The target is a CARD domain-containing protein from Siluroidei, a group of catfishes; the sequence used may be only one domain of it. CARD domains are small helical bundles that typically pair with one another in signaling. The binder is a 92-residue minibinder built mainly from three helices.

Target: MESLRKNKVFLIETLSGDASICLQYVQNDNIITKRDYNNLNQPNHTEEKIIINLLDNLTNKGDETCRKFLKLLEKDEFQEIFPQLKKLFTPVSDWRV

Starting binder: SEADIDFFIAQFMMGEVLDMLPGDSDVDYYAYKYYKENRPEFRELFLKVRKENPDKTVEEVFEIVAELMKPKMKEIKEKIKKAREEEKKKNQ

Here is the predicted structure of the unmutated complex.
């Protein structure tokens, strides 16, 4: 719940690289419905706006939906598309700066 | 890496706005917008602090940078408040 919003700036930046692929994975994992996918996938919205609306949708659906989304963020195949997501699961002590 | 610096900046800035307004899509959008606008300056600040403190851990450098970013964050939070108020007036 809070972990989605506290990460919102990072998630918007990271997932906006390909909002369409993100929506496809979220739908395929049954985190959102086909109707949700169609409502979120607005061709007149920027990628950032699409991701913002997705995160708001997930938050509004409740804790179970948010947990499913967080599990998707951990999947290797999803992180191959969005490699920066690894930062969410990496302790600061392991960062190379 | 620059990605680690950017992640720190994103997380710090979003954390600063979490208590401003209830979970509001407009607040979060403006937080993202101002993150993008200010990221170069905050990245330069991080690099300066790291250069000046070569014996400190990454975590210690981040703590210093977080304190130094706070005055600018107060400015940004005021801008977010004003931008949100102007949007509300437009919709009235």
């Amino acid at each position: 719940m809070e972990s989605l919003r506290k990460n919102k700036v990072f998630l918007i930046e990271t997932l906006s690289g390909d909002a369409s692929i993100c929506l496809q994975y979220v739908q395929n994992d049954n985190i959102i419905t086909k109707r949700d996918y169609n409502n979120l996938n607005q061709p007149n919205h920027t990628e950032e706006k699409i991701i913002i609306n997705l995160l708001d949708n997930l938050t509004n659906k409740g804790d179970e939906t948010c947990r499913k989304f967080l599990k998707l963020l951990e999947k290797d195949e999803f992180q191959e598309i969005f490699p920066q997501l690894k930062k969410l699961f990496t302790p600061v002590s392991d960062w190379r700066v | 890496s620059e990605a680690d610096i950017d992640f720190f900046i994103a997380q710090f800035m979003m954390g600063e706005v979490l208590d401003m307004l209830p979970g509001d899509s407009d607040v979060d959008y403006y937080a993202y917008k101002y993150y993008k606008e200010n990221r170069p300056e905050f990245r330069e600040l991080f690099l300066k602090v790291r250069k000046e403190n070569p014996d400190k851990t990454v975590e210690e450098v981040f703590e210093i940078v977080a304190e130094l970013m706070k005055p600018k964050m107060k400015e940004i939070k005021e801008k977010i408040k004003k931008a949100r108020e102007e949007e509300k007036k437009k919709n009235q």

Every structure and binding effect described here was computed, not measured, and however plausible it looks, it remains a prediction.

In the starting model, binder helices 1 and 2 carried most of the interface. Phe7, Ala10 and Met14 on helix 1 lay against a largely hydrophobic strip of the target that included Val9 and Phe10. At one end, binder Asp28 formed salt bridges with target Arg5 and Lys8. Further along helix 2, binder Tyr32, Tyr35 and Arg39 gathered around target Glu13. At the other end, binder Ser1, Asp4, Phe46, Arg50, Val58 and Phe62 met the target's C-terminal stretch, from Val92 to Val97.

Each variant below was made from the template, the best design so far, and replaced it only if it was predicted to be better.

## Trial 1: Phe7Tyr + Asp28Lys

Two helix positions changed together. In the template, binder Phe7 (helix 1) sat among target Phe10, Lys87, Leu88 and Trp95, while binder Asp28 (helix 2) paired its negative charge with target Arg5 and Lys8. The predicted effect was strongly negative, and the template stayed as it was. Neither new side chain was placed reliably, so no new contacts can be described. Lysine would bring a positive charge towards two positive target residues, a likely source of trouble, but the variant cannot separate the two substitutions.

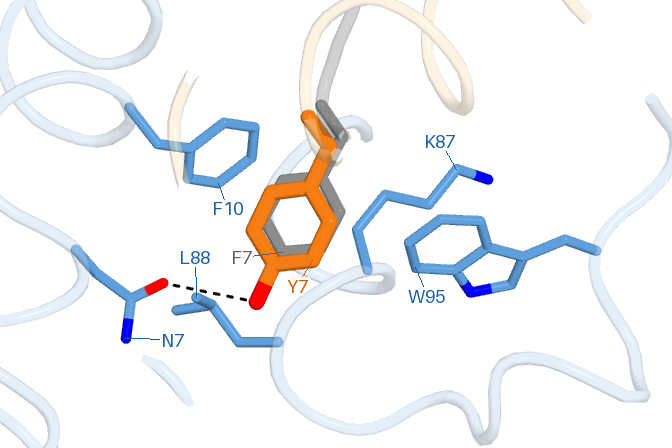
Close-up of Phe7Tyr, with the old side chain in gray, the new one in orange and target Asn7, Phe10, Lys87, Leu88 and Trp95 in blue. Dashes in these pictures mark polar contacts in a single prediction; a bond that most other predictions lack is treated as absent in the text.

## Trial 2: Phe62Asp

Binder Phe62, on helix 3, rested against target Val92 and Trp95. The substitution exchanged this large aromatic side chain for a small, negatively charged one. It was predicted to be harmless, with no real gain, so the template was kept. Asp62 formed a salt bridge with target Arg96, but binder Ser1 and Asp4 lost their hydrogen bonds to that same residue, and Asp4 also left Val97. The new charge pairing may have made up for the lost contacts.

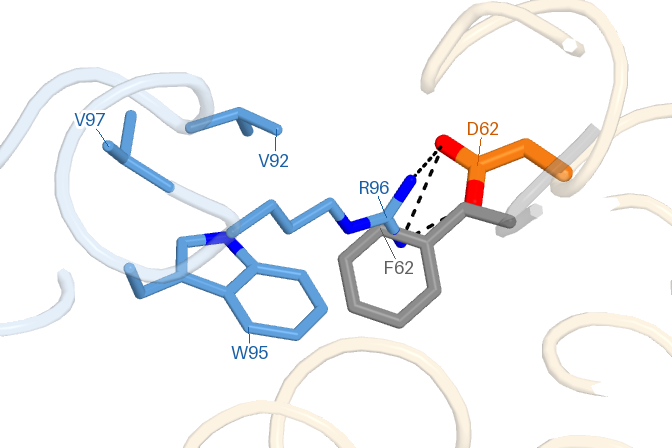
Close-up of Phe62Asp with target Val92, Trp95, Arg96 and Val97.

## Trial 3: Gly23Asp

Binder Gly23 lay in the loop between helices 1 and 2. With no side chain, it made only slight contact with target Arg5. Aspartate added a short, negatively charged one. The predicted effect was positive, and this variant became the new template. Asp23 formed salt bridges with both target Arg5 and Lys8. Nearby, binder Met14 shifted from Arg5 to Lys8, and Leu18 and Asp28 each gave up a contact. The likely reason for the gain is simple charge attraction: an acidic side chain now faced two basic ones.

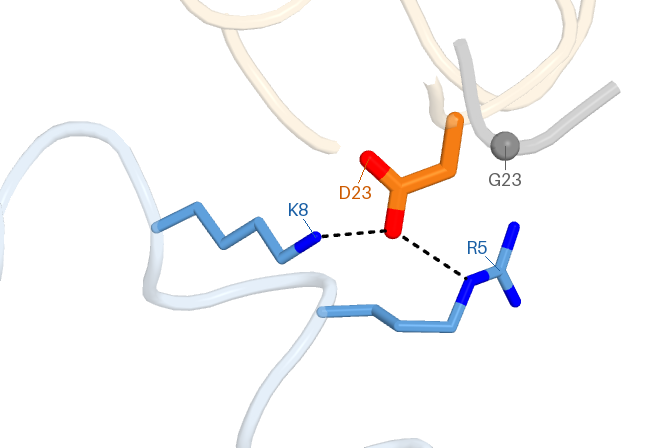
Close-up of Gly23Asp with target Arg5 and Lys8.

## Trial 4: Asp23Glu + Phe46Tyr

The first substitution kept the negative charge at loop position 23 but lengthened the side chain that held target Arg5 and Lys8. The second added a hydroxyl group to binder Phe46, a helix 2 residue lying against target Val97. Together they were predicted to be harmful, and the template was retained. Glu23 still touched Arg5 but lost both salt bridges, whereas Tyr46 kept its contact with Val97. The longer acid may have suited this spot less well, though the result belongs to the pair and not to either substitution alone.

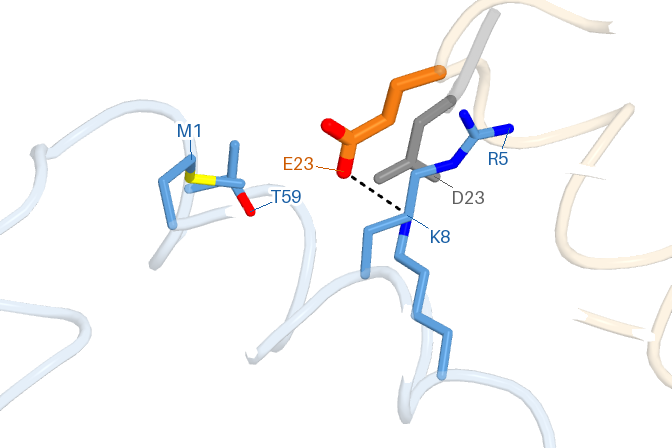
Close-up of Asp23Glu with target Met1, Arg5, Lys8 and Thr59.

## Trial 5: Ser1Ala

Binder Ser1, in the loop before helix 1, shared a backbone-to-backbone hydrogen bond with target Arg96. Alanine removed the hydroxyl group but left a side chain of similar size. The predicted effect was neutral, so the template did not change. The hydrogen bond disappeared from the model, leaving Ala1 in light contact with target Arg96 and Val97. This suggests that the terminal hydrogen bond contributed little to the prediction.

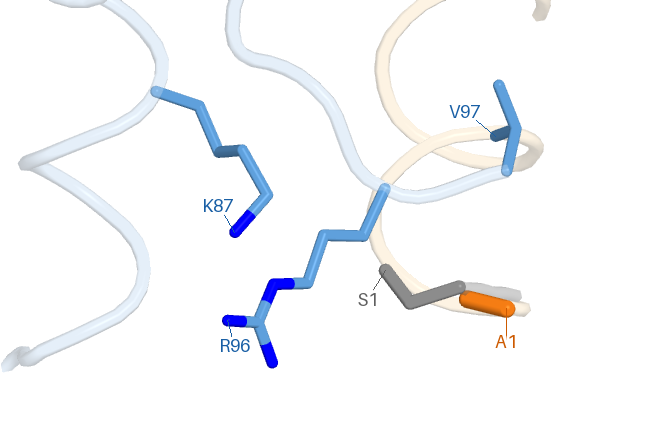
Close-up of Ser1Ala with target Lys87, Arg96 and Val97.

## Trial 6: Ala10Val

Binder Ala10, in the middle of helix 1, fitted against target Val9 and Phe10. Valine is also hydrophobic, but bulkier. The substitution was predicted to be harmful, and the template remained in place. Val10 touched the same two target residues, so the change gained nothing there. Around it, binder Met14 and Asp23 lost contact with Lys8, and Tyr35 lost its packing against Glu13, although binder Lys36 gained a salt bridge with Glu13. The extra bulk may have disturbed a close fit.

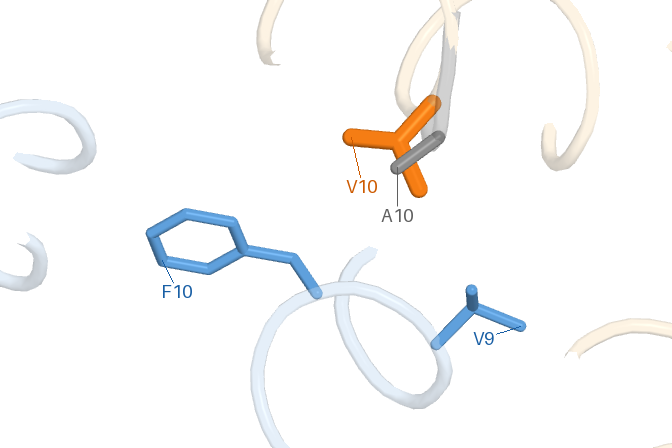
Close-up of Ala10Val with target Val9 and Phe10.

## Trial 7: Ser25Pro

Binder Ser25 stood near the start of helix 2, where it made only slight contact with target Ile52. Proline replaced a small polar side chain with a rigid, nonpolar ring. This variant was predicted to be helpful and was carried forward as the template. Pro25 came to rest against target Asp56. Binder Gln11, Met14 and Leu18 gained contacts with target Asn7, Arg5 and Lys6 respectively, while Asp4 and Asp23 each lost some packing against a lysine. Proline is often well tolerated at the beginning of a helix, and its rigidity may have helped here.

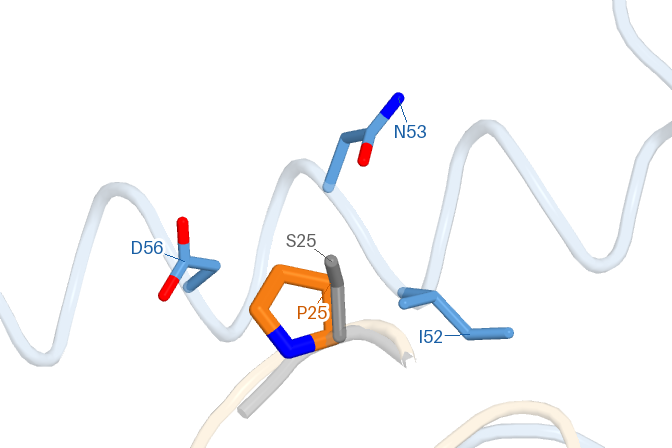
Close-up of Ser25Pro with target Ile52, Asn53 and Asp56.

## Trial 8: Ser1Phe

Position 1 was changed again, this time to a large aromatic residue. Binder Ser1 still held target Arg96 through its backbone-to-backbone hydrogen bond. The predicted effect was strongly negative, and the variant was not adopted. Phe1 packed against target Val97, but the hydrogen bond to Arg96 was gone, as was binder Gln11's packing against Asn7. Since alanine had lost the same hydrogen bond at no predicted cost, the size of phenylalanine is the likelier problem.

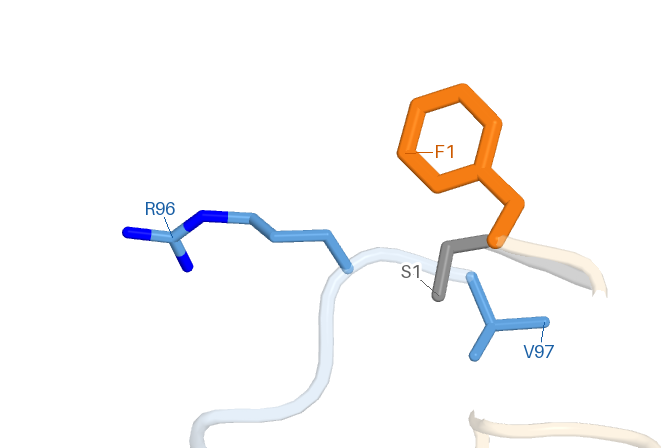
Close-up of Ser1Phe with target Arg96 and Val97.

## Trial 9: Asp23Trp

Tryptophan put a large, uncharged aromatic side chain where binder Asp23 formed salt bridges with target Arg5 and Lys8. This was predicted to be very harmful, and the template stood. Trp23 did pack against both basic residues, but it could not replace the salt bridges. Binder Leu21 and Pro22 also lost their backbone hydrogen bonds to Arg5, and Met14 moved off that residue. Losing the negative charge probably mattered more than the added surface.

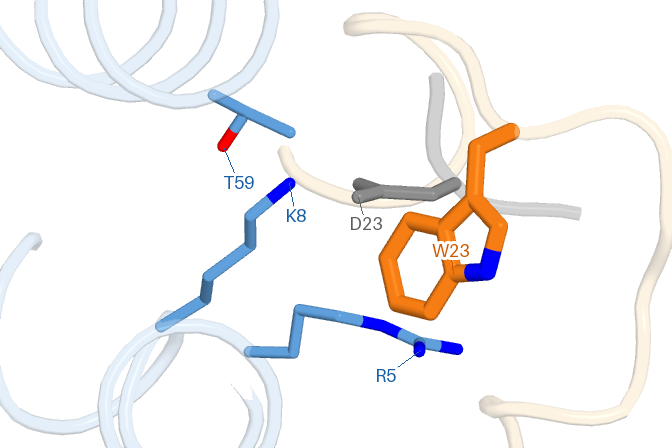
Close-up of Asp23Trp with target Arg5, Lys8 and Thr59.

## Trial 10: Ala3Leu

Binder Ala3, near the start of helix 1, only grazed target Lys87. Leucine offered a larger hydrophobic side chain. The predicted effect was negative, leaving the template unchanged. Leu3 did reach target Val97, but binder Asp4 lost both its contact with Val97 and its hydrogen bond to the backbone of Arg96, and Ser1 lost its own bond to Arg96. The larger side chain may have gained its contact at the expense of its neighbors.

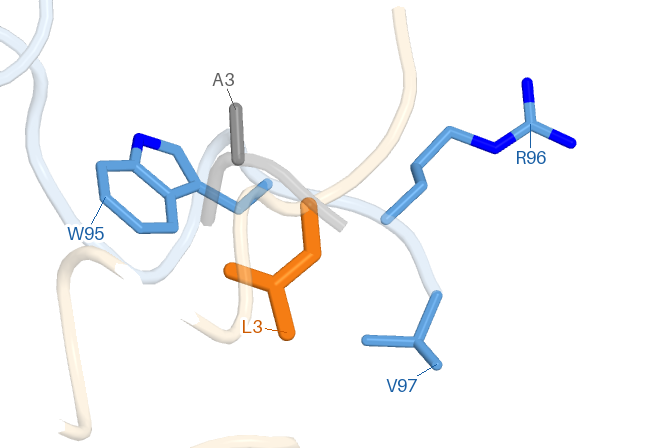
Close-up of Ala3Leu with target Trp95, Arg96 and Val97, the old binder laid onto the new pose.

## Trial 11: Tyr35Met

Binder Tyr35, on helix 2, packed against target Val9 and Glu13 and formed a hydrogen bond with Glu13. Methionine kept some length and hydrophobic character but had no hydroxyl group. It was predicted to be harmful, and the template was kept. Met35 still touched Val9 but lost Glu13 altogether, and binder Ala10, Gln11 and Met14 each gave up a contact on helix 1. The loss of a polar partner for Glu13 is a reasonable explanation.

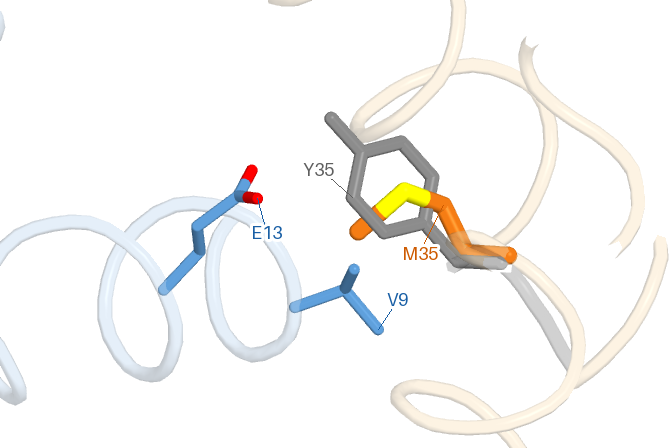
Close-up of Tyr35Met with target Val9 and Glu13.

## Trial 12: Leu21His + Tyr29Phe

Binder Leu21, in the loop after helix 1, gave target Arg5 a hydrogen bond through its backbone. Binder Tyr29, on helix 2, packed against target Ile52. One substitution brought in a polar ring; the other removed a hydroxyl group. Together they had a strongly negative predicted effect, and the template was not replaced. The model did not settle either new side chain with confidence, so the contacts cannot explain the result or show which substitution was responsible.

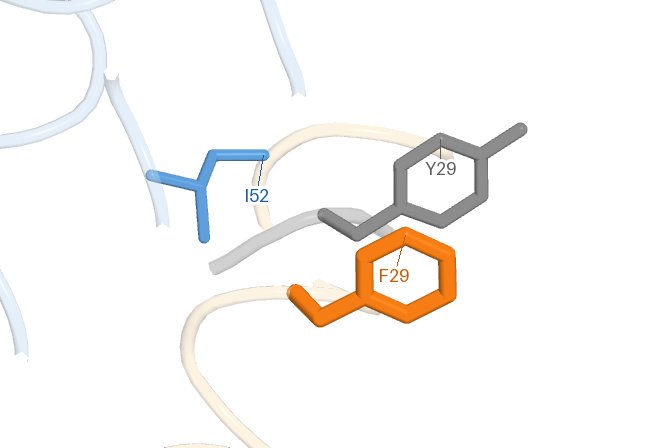
Close-up of Tyr29Phe with target Ile52.

## Trial 13: Asp23Lys

This substitution reversed the charge at loop position 23, where binder Asp23 held target Arg5 and Lys8 by salt bridges. The variant was predicted to be very harmful and was set aside. Lys23 kept only a faint contact with Arg5. Binder Asp28 picked up a salt bridge with Arg5, but Pro22 lost its backbone hydrogen bond to the same residue. Repulsion between like charges probably explains much of the penalty.

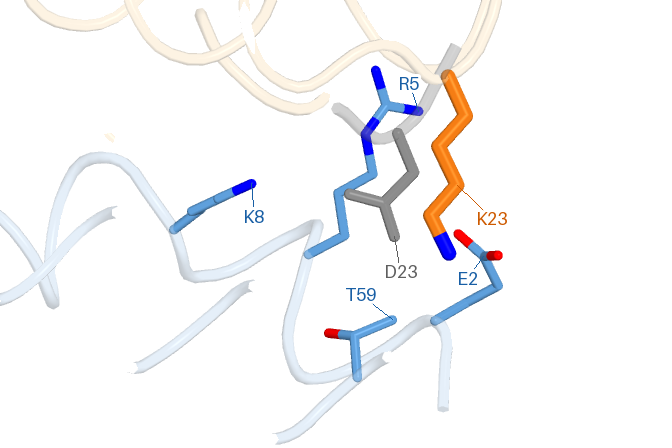
Close-up of Asp23Lys with target Glu2, Arg5, Lys8 and Thr59.

## Trial 14: Leu18Tyr

Binder Leu18, towards the end of helix 1, lay against target Arg5 and Lys6. Tyrosine was larger and aromatic, with a hydroxyl group. The predicted effect was negative, and the template carried on. Tyr18 kept Arg5 but lost Lys6. Binder Met14 and Leu21 also lost contacts with Arg5, and binder Asp28 ended up close to target Asp56, which carries the same charge. The larger ring probably fitted this site less well than leucine.

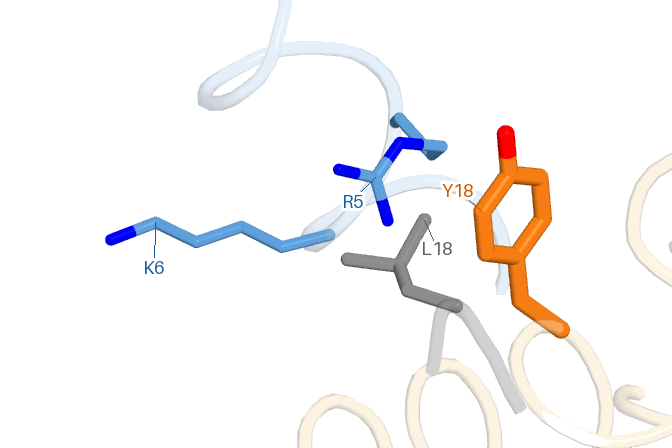
Close-up of Leu18Tyr with target Arg5 and Lys6.

## Trial 15: Ala3Gly + Leu18Ile

Both substitutions fell on helix 1. Glycine removed the small side chain of binder Ala3, which only grazed target Lys87. Isoleucine kept the size and hydrophobic character of binder Leu18, but with a different branching, against target Arg5 and Lys6. The pair was predicted to be helpful and became the template. Yet both positions kept the same contacts as before, and the only other change was that binder Met14 lost Lys8. The contacts do not explain the gain, and the two substitutions were not tested apart.

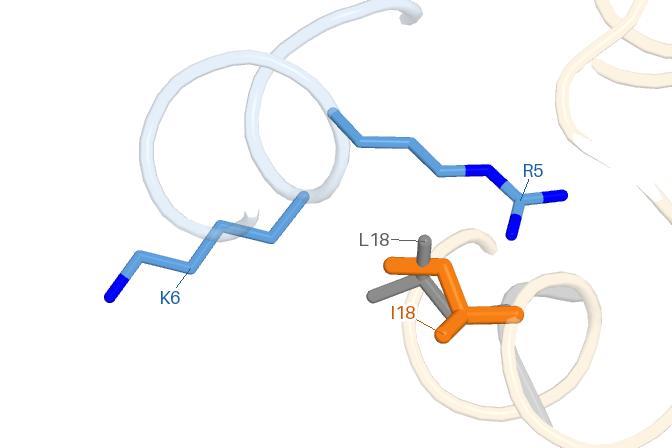
Close-up of Leu18Ile with target Arg5 and Lys6.

## Trial 16: Tyr32Trp

Binder Tyr32, on helix 2, packed against target Ile12, Glu13 and Glu48. Tryptophan was a larger aromatic residue that could still form a hydrogen bond. The substitution was predicted to be harmless but brought no clear benefit, so the template was left alone. Trp32 kept all three contacts and added a hydrogen bond to Glu13, which binder Lys36 also joined through a salt bridge. In exchange, binder Tyr35 lost its hydrogen bond to Glu13, and Gln11 lost Asn7. These gains and losses may have balanced out.

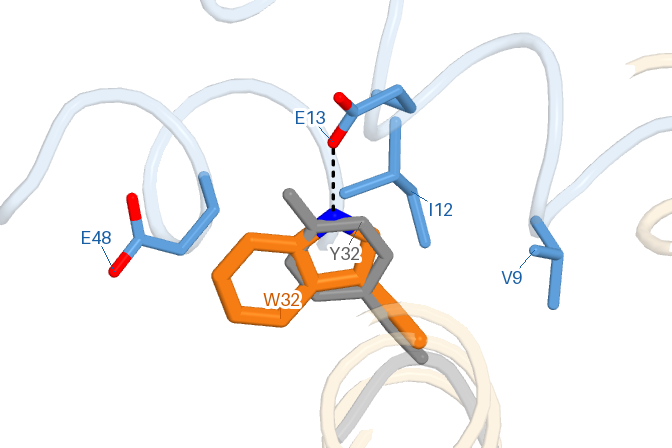
Close-up of Tyr32Trp with target Val9, Ile12, Glu13 and Glu48.

## The final design

The best design was the template from Trial 15, which combined Ala3Gly, Leu18Ile, Gly23Asp and Ser25Pro. Its predicted binding was far better than that of the starting design, and its interface was modelled with confidence.

Final binder: SEGDIDFFIAQFMMGEVIDMLPDDPDVDYYAYKYYKENRPEFRELFLKVRKENPDKTVEEVFEIVAELMKPKMKEIKEKIKKAREEEKKKNQ

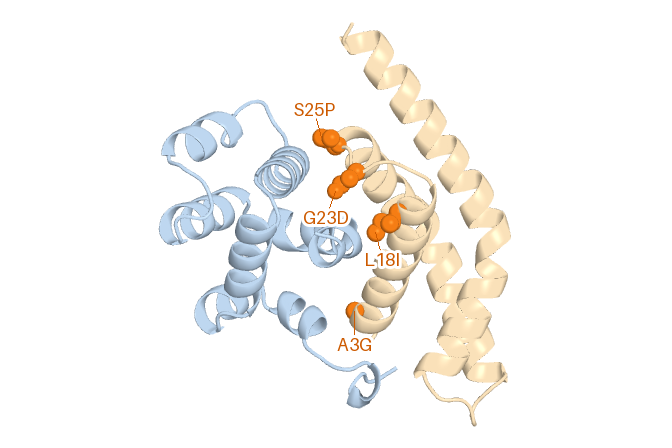
The whole final complex, with the target in pale blue, the binder in pale orange and the side chains that differ from the start as orange spheres.

## What this target wants from a binder

The predictions favor negative charge opposite target Arg5 and Lys8. Binder position 23 showed this best: aspartate helped, while tryptophan and lysine were strongly unfavorable. Glutamate also did worse, though it was tested alongside Phe46Tyr. Asp28 faces the same basic patch and is probably best left acidic, but its lysine variant also carried Phe7Tyr.

Along helix 1, the predictions favor a close hydrophobic fit. Position 10 suited alanine better than valine, and position 18 suited a compact aliphatic residue better than tyrosine. Isoleucine there belonged to a successful pair, so its own share is unknown. Near the start of the chain, small residues are the safer choice: leucine at position 3 and phenylalanine at position 1 both did worse, despite touching Val97.

On helix 2, proline suited position 25. Target Glu13 favors a polar aromatic partner: tyrosine at position 35 outperformed methionine, while position 32 accepted either tyrosine or tryptophan. Position 62 appeared tolerant, taking phenylalanine or aspartate about equally well.

The main things to avoid are positive charge near Arg5 and Lys8, and added bulk where the fit is already close. A new contact is not enough if its neighbors lose theirs.